Student: The target is a bacterial RNA 2',3'-cyclic phosphodiesterase, with this sequence: MKEKVVMVETGEINIKSDSDSGRRLFLACWPDQSLQELLYDLARRLQLKHGGRRTERENIHLTLVFLGQVHQQKEQQLRKRLRLLDIKQFDLELDQAGSFTHCRINWVGPSIVPQGLKELHSVLKRISRELGFHSEQRSYRPHVSLLRDSHSETGHAMKPVQWKVNRYCLIESGQKRGGVEYKVIEEFPLADENS

The starting nanobody, numbered sequentially along its chain, is: QLQLVESGGGLVQAGGSLRLSCTASGRTSTFGWFRQGPGKEREFVARINVYTGSTYYADSVKGRFTISRDNAKNTLYLQMNSLKSEDTAVYYCAAYPERENPYEFWEISWGKGTRVTVSS

Predicted complex (target, then binder):
Amino acid sequence: MKEKVVMVETGEINIKSDSDSGRRLFLACWPDQSLQELLYDLARRLQLKHGGRRTERENIHLTLVFLGQVHQQKEQQLRKRLRLLDIKQFDLELDQAGSFTHCRINWVGPSIVPQGLKELHSVLKRISRELGFHSEQRSYRPHVSLLRDSHSETGHAMKPVQWKVNRYCLIESGQKRGGVEYKVIEEFPLADENS
Amino acid sequence: QLQLVESGGGLVQAGGSLRLSCTASGRTSTFGWFRQGPGKEREFVARINVYTGSTYYADSVKGRFTISRDNAKNTLYLQMNSLKSEDTAVYYCAAYPERENPYEFWEISWGKGTRVTVSS
Repeated sequence: MKEKVVMVETGEINIKSDSDSGRRLFLACWPDQSLQELLYDLARRLQLKHGGRRTERENIHLTLVFLGQVHQQKEQQLRKRLRLLDIKQFDLELDQAGSFTHCRINWVGPSIVPQGLKELHSVLKRISRELGFHSEQRSYRPHVSLLRDSHSETGHAMKPVQWKVNRYCLIESGQKRGGVEYKVIEEFPLADENS
Repeated sequence: QLQLVESGGGLVQAGGSLRLSCTASGRTSTFGWFRQGPGKEREFVARINVYTGSTYYADSVKGRFTISRDNAKNTLYLQMNSLKSEDTAVYYCAAYPERENPYEFWEISWGKGTRVTVSS
């Protein structure tokens, strides 16, 4: 059976396989609450211009790797590998706004991808492939989705939003009334530069 | 394959201390300890970055355990103080080997474990 894996990080089409011990998981940089509130306010301003619906405040994130439906044994193998990783924190500047016209998503993201994000994504993608998870073949385009079902726009510079990325998370994607629910399964700290 | 050999396990009374050692057959990039209690999954304890000395601890051991290394000997240590009965487990050394290129696997190298029993 072909999974209906939508290219966006939300699980609006949430097709579950058998109800065994598997869960639908992804890895993401997860903003703290104050940054989520800031980005949610930005999303409202974009919504007034482009329509659509905002990503829920608590769901705002930057996806690193989509894992799909993950059986419990594979999840435990993954978590052990992640707990031993030591990757440096990095600064991320969200200074570009744009859209993915095909998916009807408006997003913000970095015009220059920091080396730390490249390293984090590369390591996580490698571990995912080694454990047999489905691997995205397209070039990695880091972004924070803010609007769905919105009108497209040409990419442009915006007033920068600063994000000190000091952790990433394993996230379960589920369904609730009226949308998608994301649950933080585990947080993995990134190493402080001063330690 | 990187080989890891643990030592220093034993029986100790609650409140006591024990020091574990792990020697690697080659250079590592990250060194750490996991443990597995009776009937439980192997759980993370602590890790150290071999190059920077940066450390990270599980909440359950923070303030009681100290991870350190001796890079010249490829040796990792875990100083365990204020031991509790729930610290009873087989302790496993774990490492990522030193990497020279991005195509090497990120598979954990595991030791065979050393048993720690904390009696009340």

Tutor: All the structures and effects on binding here are computed predictions, not measurements.

Student: What does the first step, Y96A in the nanobody's CDR3 loop, do?

Tutor: It is predicted to bind worse than the start. Y96 hydrogen-bonds to the backbone of target R81 and rests against target L84 and L85, where a helix gives way to a loop. Alanine has neither the ring nor the hydroxyl, so it probably loses both kinds of contact, although the variant cannot be placed reliably on the target. The starting design remains the current lead.

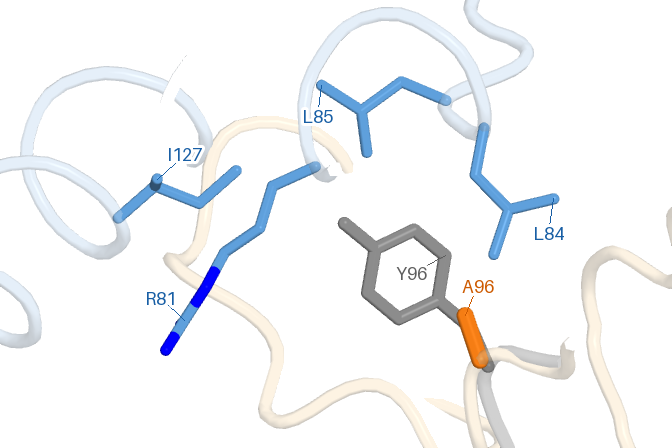
Y96A is laid onto the earlier design's pose, with the old side chain gray, the new one orange, and target R81, L84, L85 and I127 blue. Here and below, any dashes link polar atoms that lie close in one sampled model; a bond that most other predictions lack is treated as absent in the text.

Student: What about E107D, further along CDR3?

Tutor: That ranks worse, and E107 stays. The glutamate lies against target R81. Aspartate keeps the negative charge but is a methylene shorter, so it may reach the arginine less well. That is an inference, since the variant's pose is uncertain.

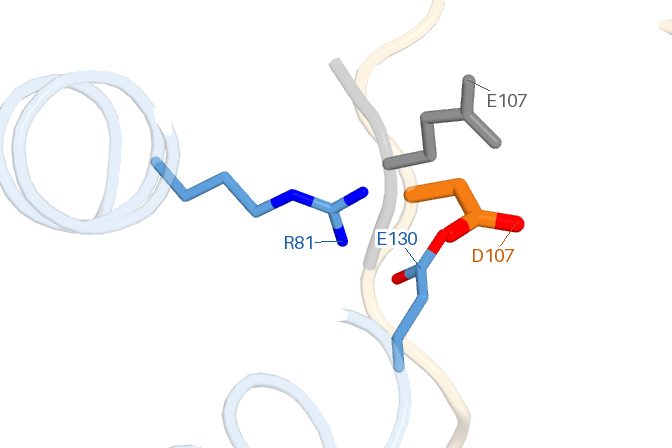
E107D is shown with target R81 and E130.

Student: And the neighbouring mutation, I108L?

Tutor: Predicted binding is worse, so isoleucine is retained. I108 sits against K80, R81 and L84 on a target helix. Leucine is the same size and also hydrophobic, but it branches further from the backbone. No dependable pose emerges for it, though the result suggests that side-chain shape matters here.

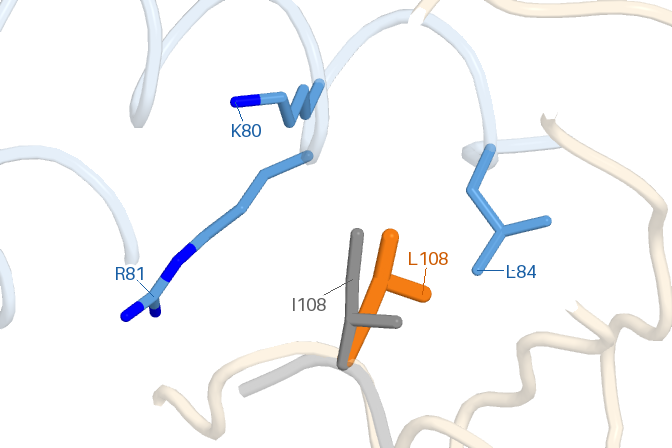
I108L is laid onto the earlier design's pose beside target K80, R81 and L84.

Student: How does S54R, in CDR2, fare?

Tutor: It ranks better and becomes the current lead. Serine only grazes target D86, A191 and S195, whereas arginine lies against A191 and S195 and hydrogen-bonds to S195. The longer side chain seems to span a gap to the target's C-terminal tail that serine leaves mostly open.

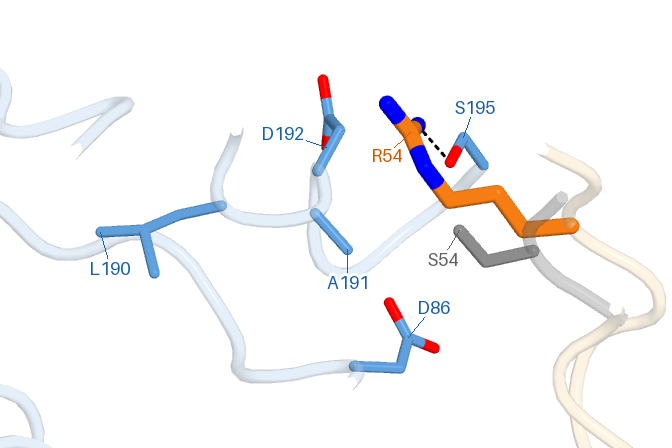
S54R is shown with target D86, L190, A191, D192 and S195.

Student: What happens with N49T in the same loop?

Tutor: This mutation is predicted to bind far worse and is dropped. N49 touches target D86 and forms a hydrogen bond with it. Threonine can also make hydrogen bonds, but its shorter, branched side chain may be unable to put a donor where the amide does. The modelled complex is too uncertain to confirm that.

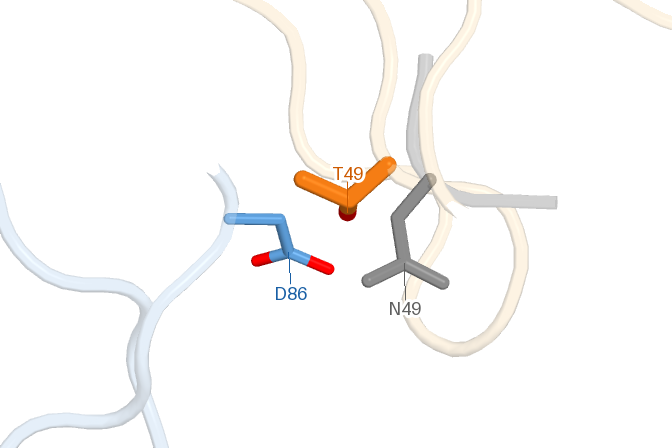
N49T is shown beside target D86.

Student: What if the arginine at 54 becomes aromatic, with R54F?

Tutor: The design ranks about the same, and the current lead keeps R54. Phenylalanine still contacts target A191 and S195 but makes no hydrogen bond to S195. Taken with the serine result, this suggests that having enough bulk to reach the tail matters more than the charge or that hydrogen bond.

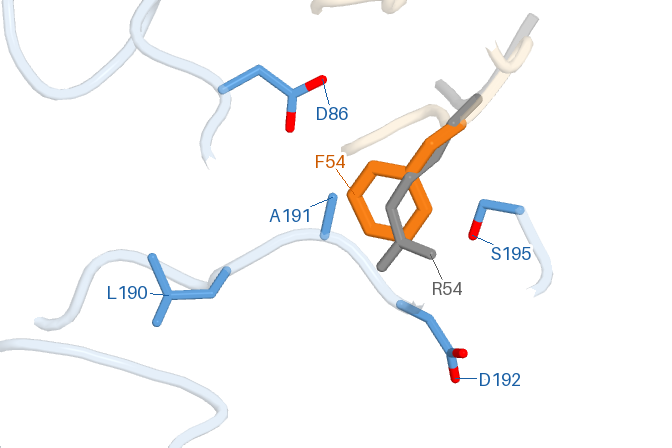
R54F is shown with target D86, L190, A191, D192 and S195.

Student: How does the step T30A, in CDR1, turn out?

Tutor: It ranks far worse, so T30 stays. Threonine rests on target L84, a leucine that nanobody F34, R47, Y96 and I108 also touch. Alanine lacks threonine's hydroxyl and terminal methyl, which could open a gap in that cluster or alter the loop's shape. With no trustworthy pose for the variant, the contacts don't fully explain so large a drop.

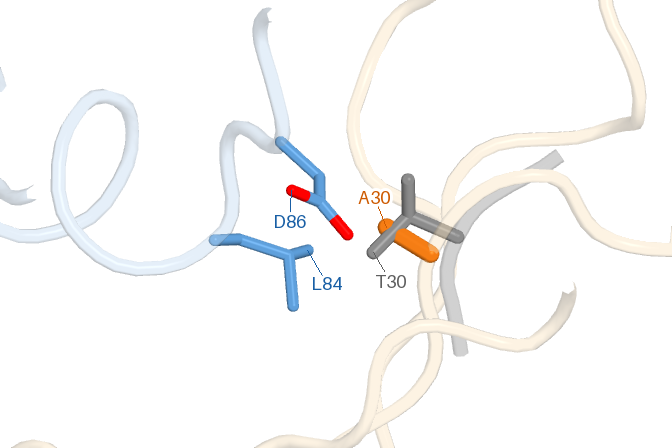
T30A is shown with target L84 and D86.

Student: What does R47K do, at the start of CDR2?

Tutor: Binding is predicted to be far worse, and the current lead is unchanged. R47 hydrogen-bonds to the backbone of target R83 and L85 while lying against L84 and L85. Its flat guanidinium group can donate to separate backbone carbonyls at once, which lysine's compact amine would struggle to copy. The lysine variant has no clear placement, and positive charge alone appears insufficient.

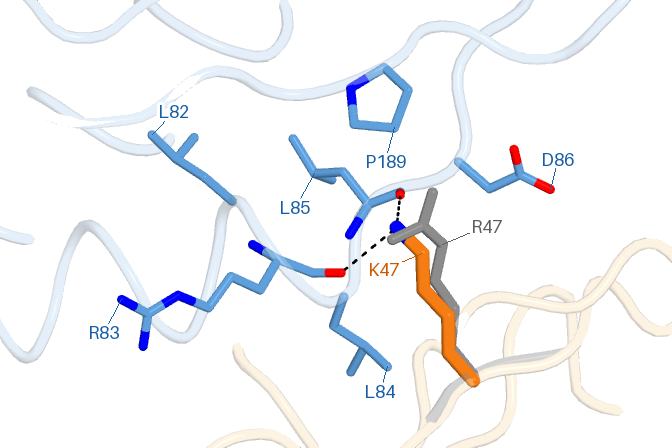
R47K is shown with target L82, R83, L84, L85, D86 and P189.

Student: What does Y96A do now that R54 is present?

Tutor: It ranks far worse than the current lead and is set aside. Y96 still bonds to the target's R81 backbone and covers L84 and L85, and the alanine variant again cannot be positioned with confidence. The added contact at 54 apparently does not make up for losing the tyrosine.

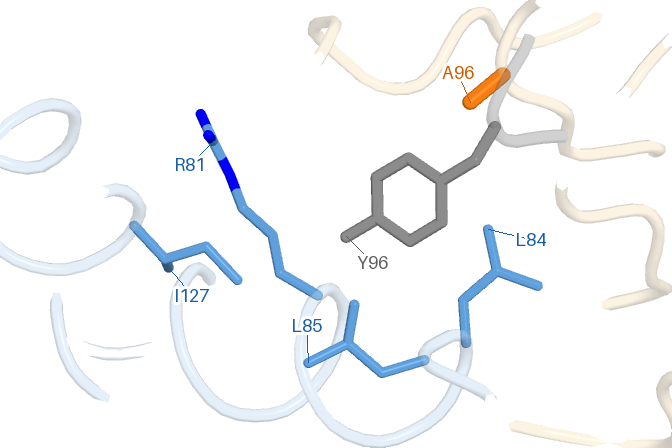
Y96A is laid onto the earlier design's pose near target R81, L84, L85 and I127.

Student: And Y103T, at another CDR3 tyrosine?

Tutor: That is predicted to bind far better, so the current lead now carries both S54R and Y103T. Y103 hydrogen-bonds to target R126 through its own backbone, which does not require the ring. T103 makes no consistent contact with the target in this step, so the contacts don't explain the gain. A smaller, branched residue might suit the loop's bound shape, but that is conjecture.

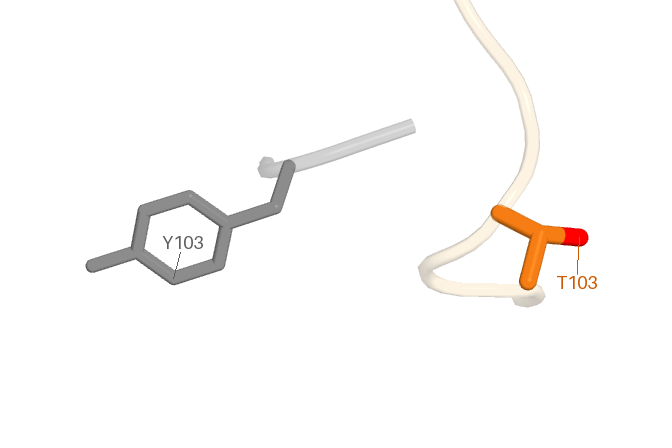
Y103T is shown with the old binder laid onto the new pose, with no target residue near enough to be drawn.

Student: How does Y96F compare with that lead?

Tutor: It ranks far worse, and tyrosine is kept. Phenylalanine retains the ring that meets target L84 and L85 and lacks only the hydroxyl. This points to the hydrogen bond with the target's R81 backbone as an important part of Y96's role, though the variant's own contacts cannot be read reliably.

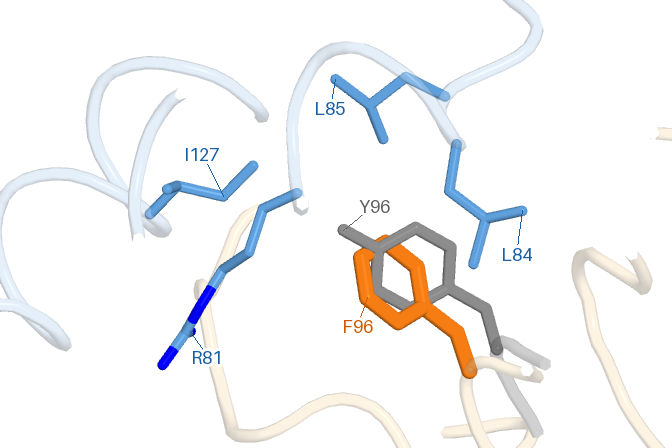
Y96F is laid onto the earlier design's pose beside target R81, L84, L85 and I127.

Student: What comes of F105S, also in CDR3?

Tutor: The design is predicted to bind better, and F105S joins S54R and Y103T in the current lead. F105 leans on E130 in a target helix, whereas S105 hydrogen-bonds to it. A small hydroxyl donor is plausibly a better partner for a charged carboxylate than a hydrophobic ring is.

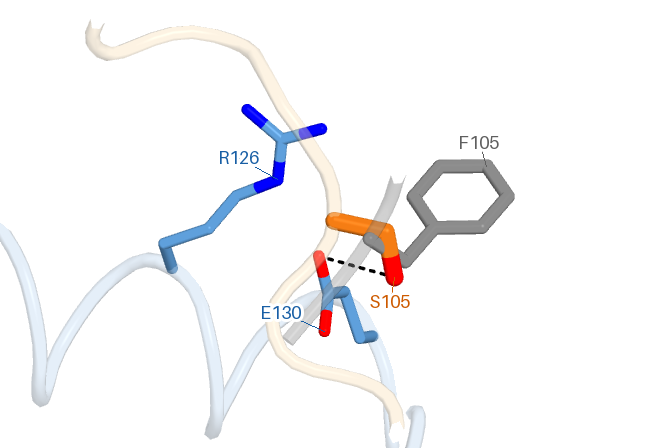
F105S is shown with target R126 and E130.

Student: What is the outcome of Y96R?

Tutor: It is predicted to bind far worse and is not carried forward. Arginine could in principle donate a hydrogen bond to the target's R81 backbone, as tyrosine does. However, it is flexible and would bring a charge next to the hydrophobic L84 and L85. That mismatch is a possible cause, but there is no convincing pose to check it against.

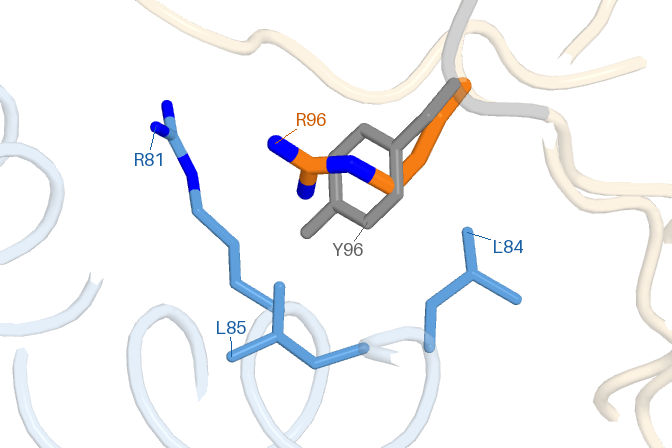
Y96R is shown with target R81, L84 and L85.

Student: And Y96G?

Tutor: Glycine also ranks far worse, leaving the current lead as it is. Where this variant sits is unclear, but it has no side chain to reach the target's R81 backbone or cover L84 and L85. It may also loosen the base of CDR3.

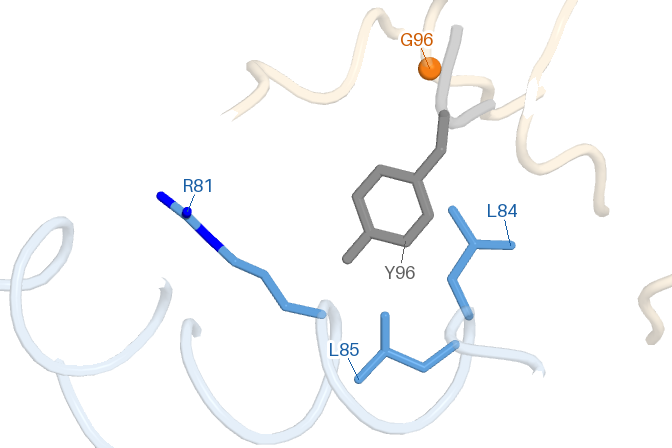
Y96G is laid onto the earlier design's pose near target R81, L84 and L85.

Student: What about a hydrophobic residue at 47, with R47L?

Tutor: Predicted binding is far worse, so R47 remains. Leucine might seem a match for target L84 and L85, but its side chain cannot make arginine's hydrogen bonds to the R83 and L85 backbone. Like lysine, it yields no reliable complex. Together they suggest that this site needs arginine's particular reach and arrangement of donors.

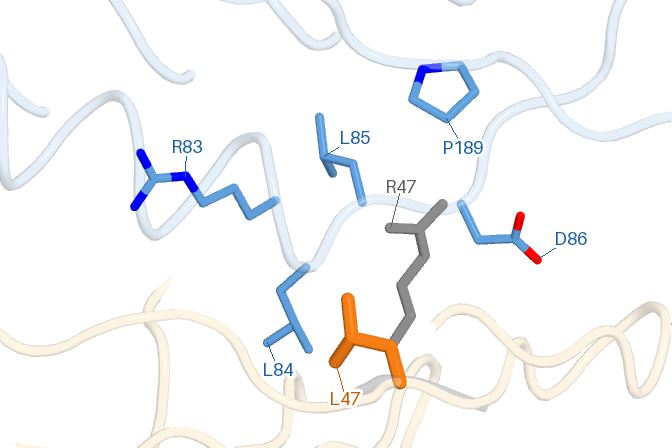
R47L is laid onto the earlier design's pose with target R83, L84, L85, D86 and P189.

Student: How does Y96A fare with R54, T103 and S105 all in place?

Tutor: Once again it ranks far worse and is discarded. Y96 has the same contacts with target R81, L84 and L85 as before, and without it the binding arrangement is uncertain. The improvements elsewhere do not seem to reduce the dependence on this residue.

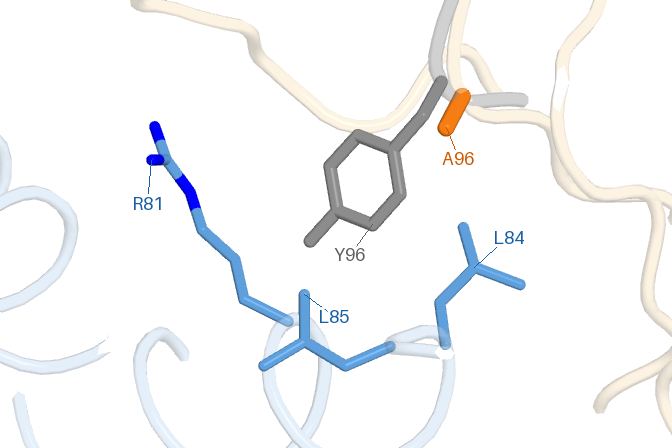
Y96A is shown with target R81, L84 and L85.

Student: What does I108V do?

Tutor: It is predicted to bind worse, so the current lead keeps I108. Valine branches like isoleucine but is a carbon smaller, and it still touches target R81 and L84 while losing K80. Elsewhere, nanobody E107 gains contact with target R81, and nanobody R42 comes close to target K80, putting like charges together. The lost packing and that repulsion may both contribute. Alongside the leucine result, this suggests that isoleucine's length and branching both count.

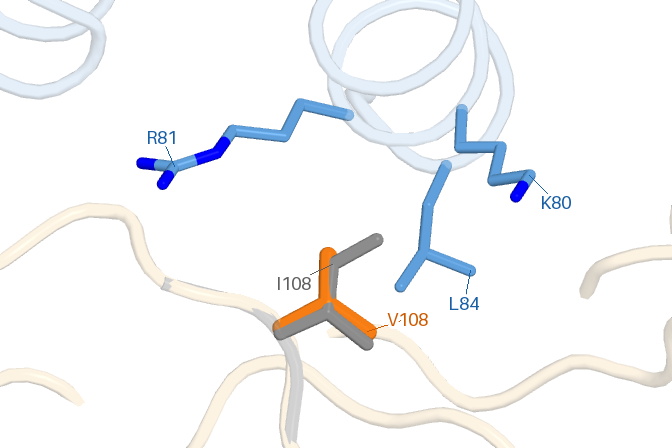
I108V is shown with target K80, R81 and L84.

Student: Which design comes out best overall?

Tutor: The one carrying S54R, Y103T and F105S. It ranks far better than the start, and its interface is predicted with confidence. In that complex, R54 touches target A191 and forms a salt bridge with target D86, which pairs with R47 in the starting design. T103 shows the backbone hydrogen bond to target R126 seen with tyrosine, and S105 bonds to target E130.

Its sequence is: QLQLVESGGGLVQAGGSLRLSCTASGRTSTFGWFRQGPGKEREFVARINVYTGRTYYADSVKGRFTISRDNAKNTLYLQMNSLKSEDTAVYYCAAYPERENPTESWEISWGKGTRVTVSS

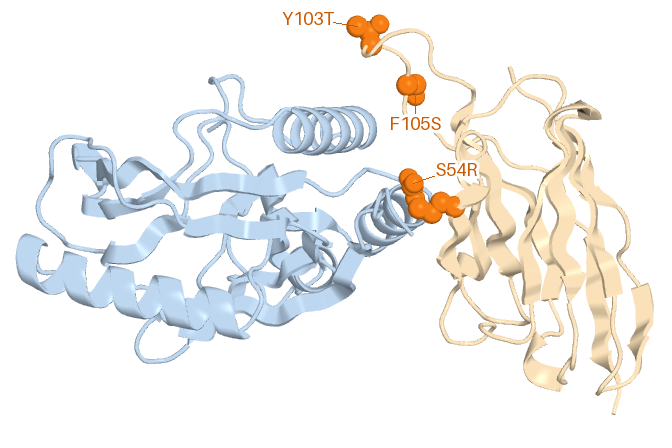
The whole final complex is shown with the target pale blue, the binder pale orange, and the side chains that differ from the start as orange spheres.

Student: So what does this target want from a binder?

Tutor: The predictions favor close packing around target L84 and L85, together with hydrogen bonds to the nearby backbone. On the nanobody, that means tyrosine with its hydroxyl at 96 and arginine at 47, supported by threonine at 30 and isoleucine at 108. Asparagine is preferred at 49, facing target D86, and glutamate ranks above aspartate at 107. Nanobody F34, R42, F44, Y56, W106 and W110 also line the modelled interface, but no step tests them.

Around that core, the predictions favor a large side chain such as arginine or phenylalanine at 54 to reach the target's tail, and a small hydrogen-bond donor at 105 facing target E130. They also strongly prefer threonine to tyrosine at 103, for reasons the contacts leave open. They argue against trimming the core side chains or assuming that a similar residue will do, since Y96F, R47K, N49T and both mutations of I108 are all predicted to bind worse or far worse.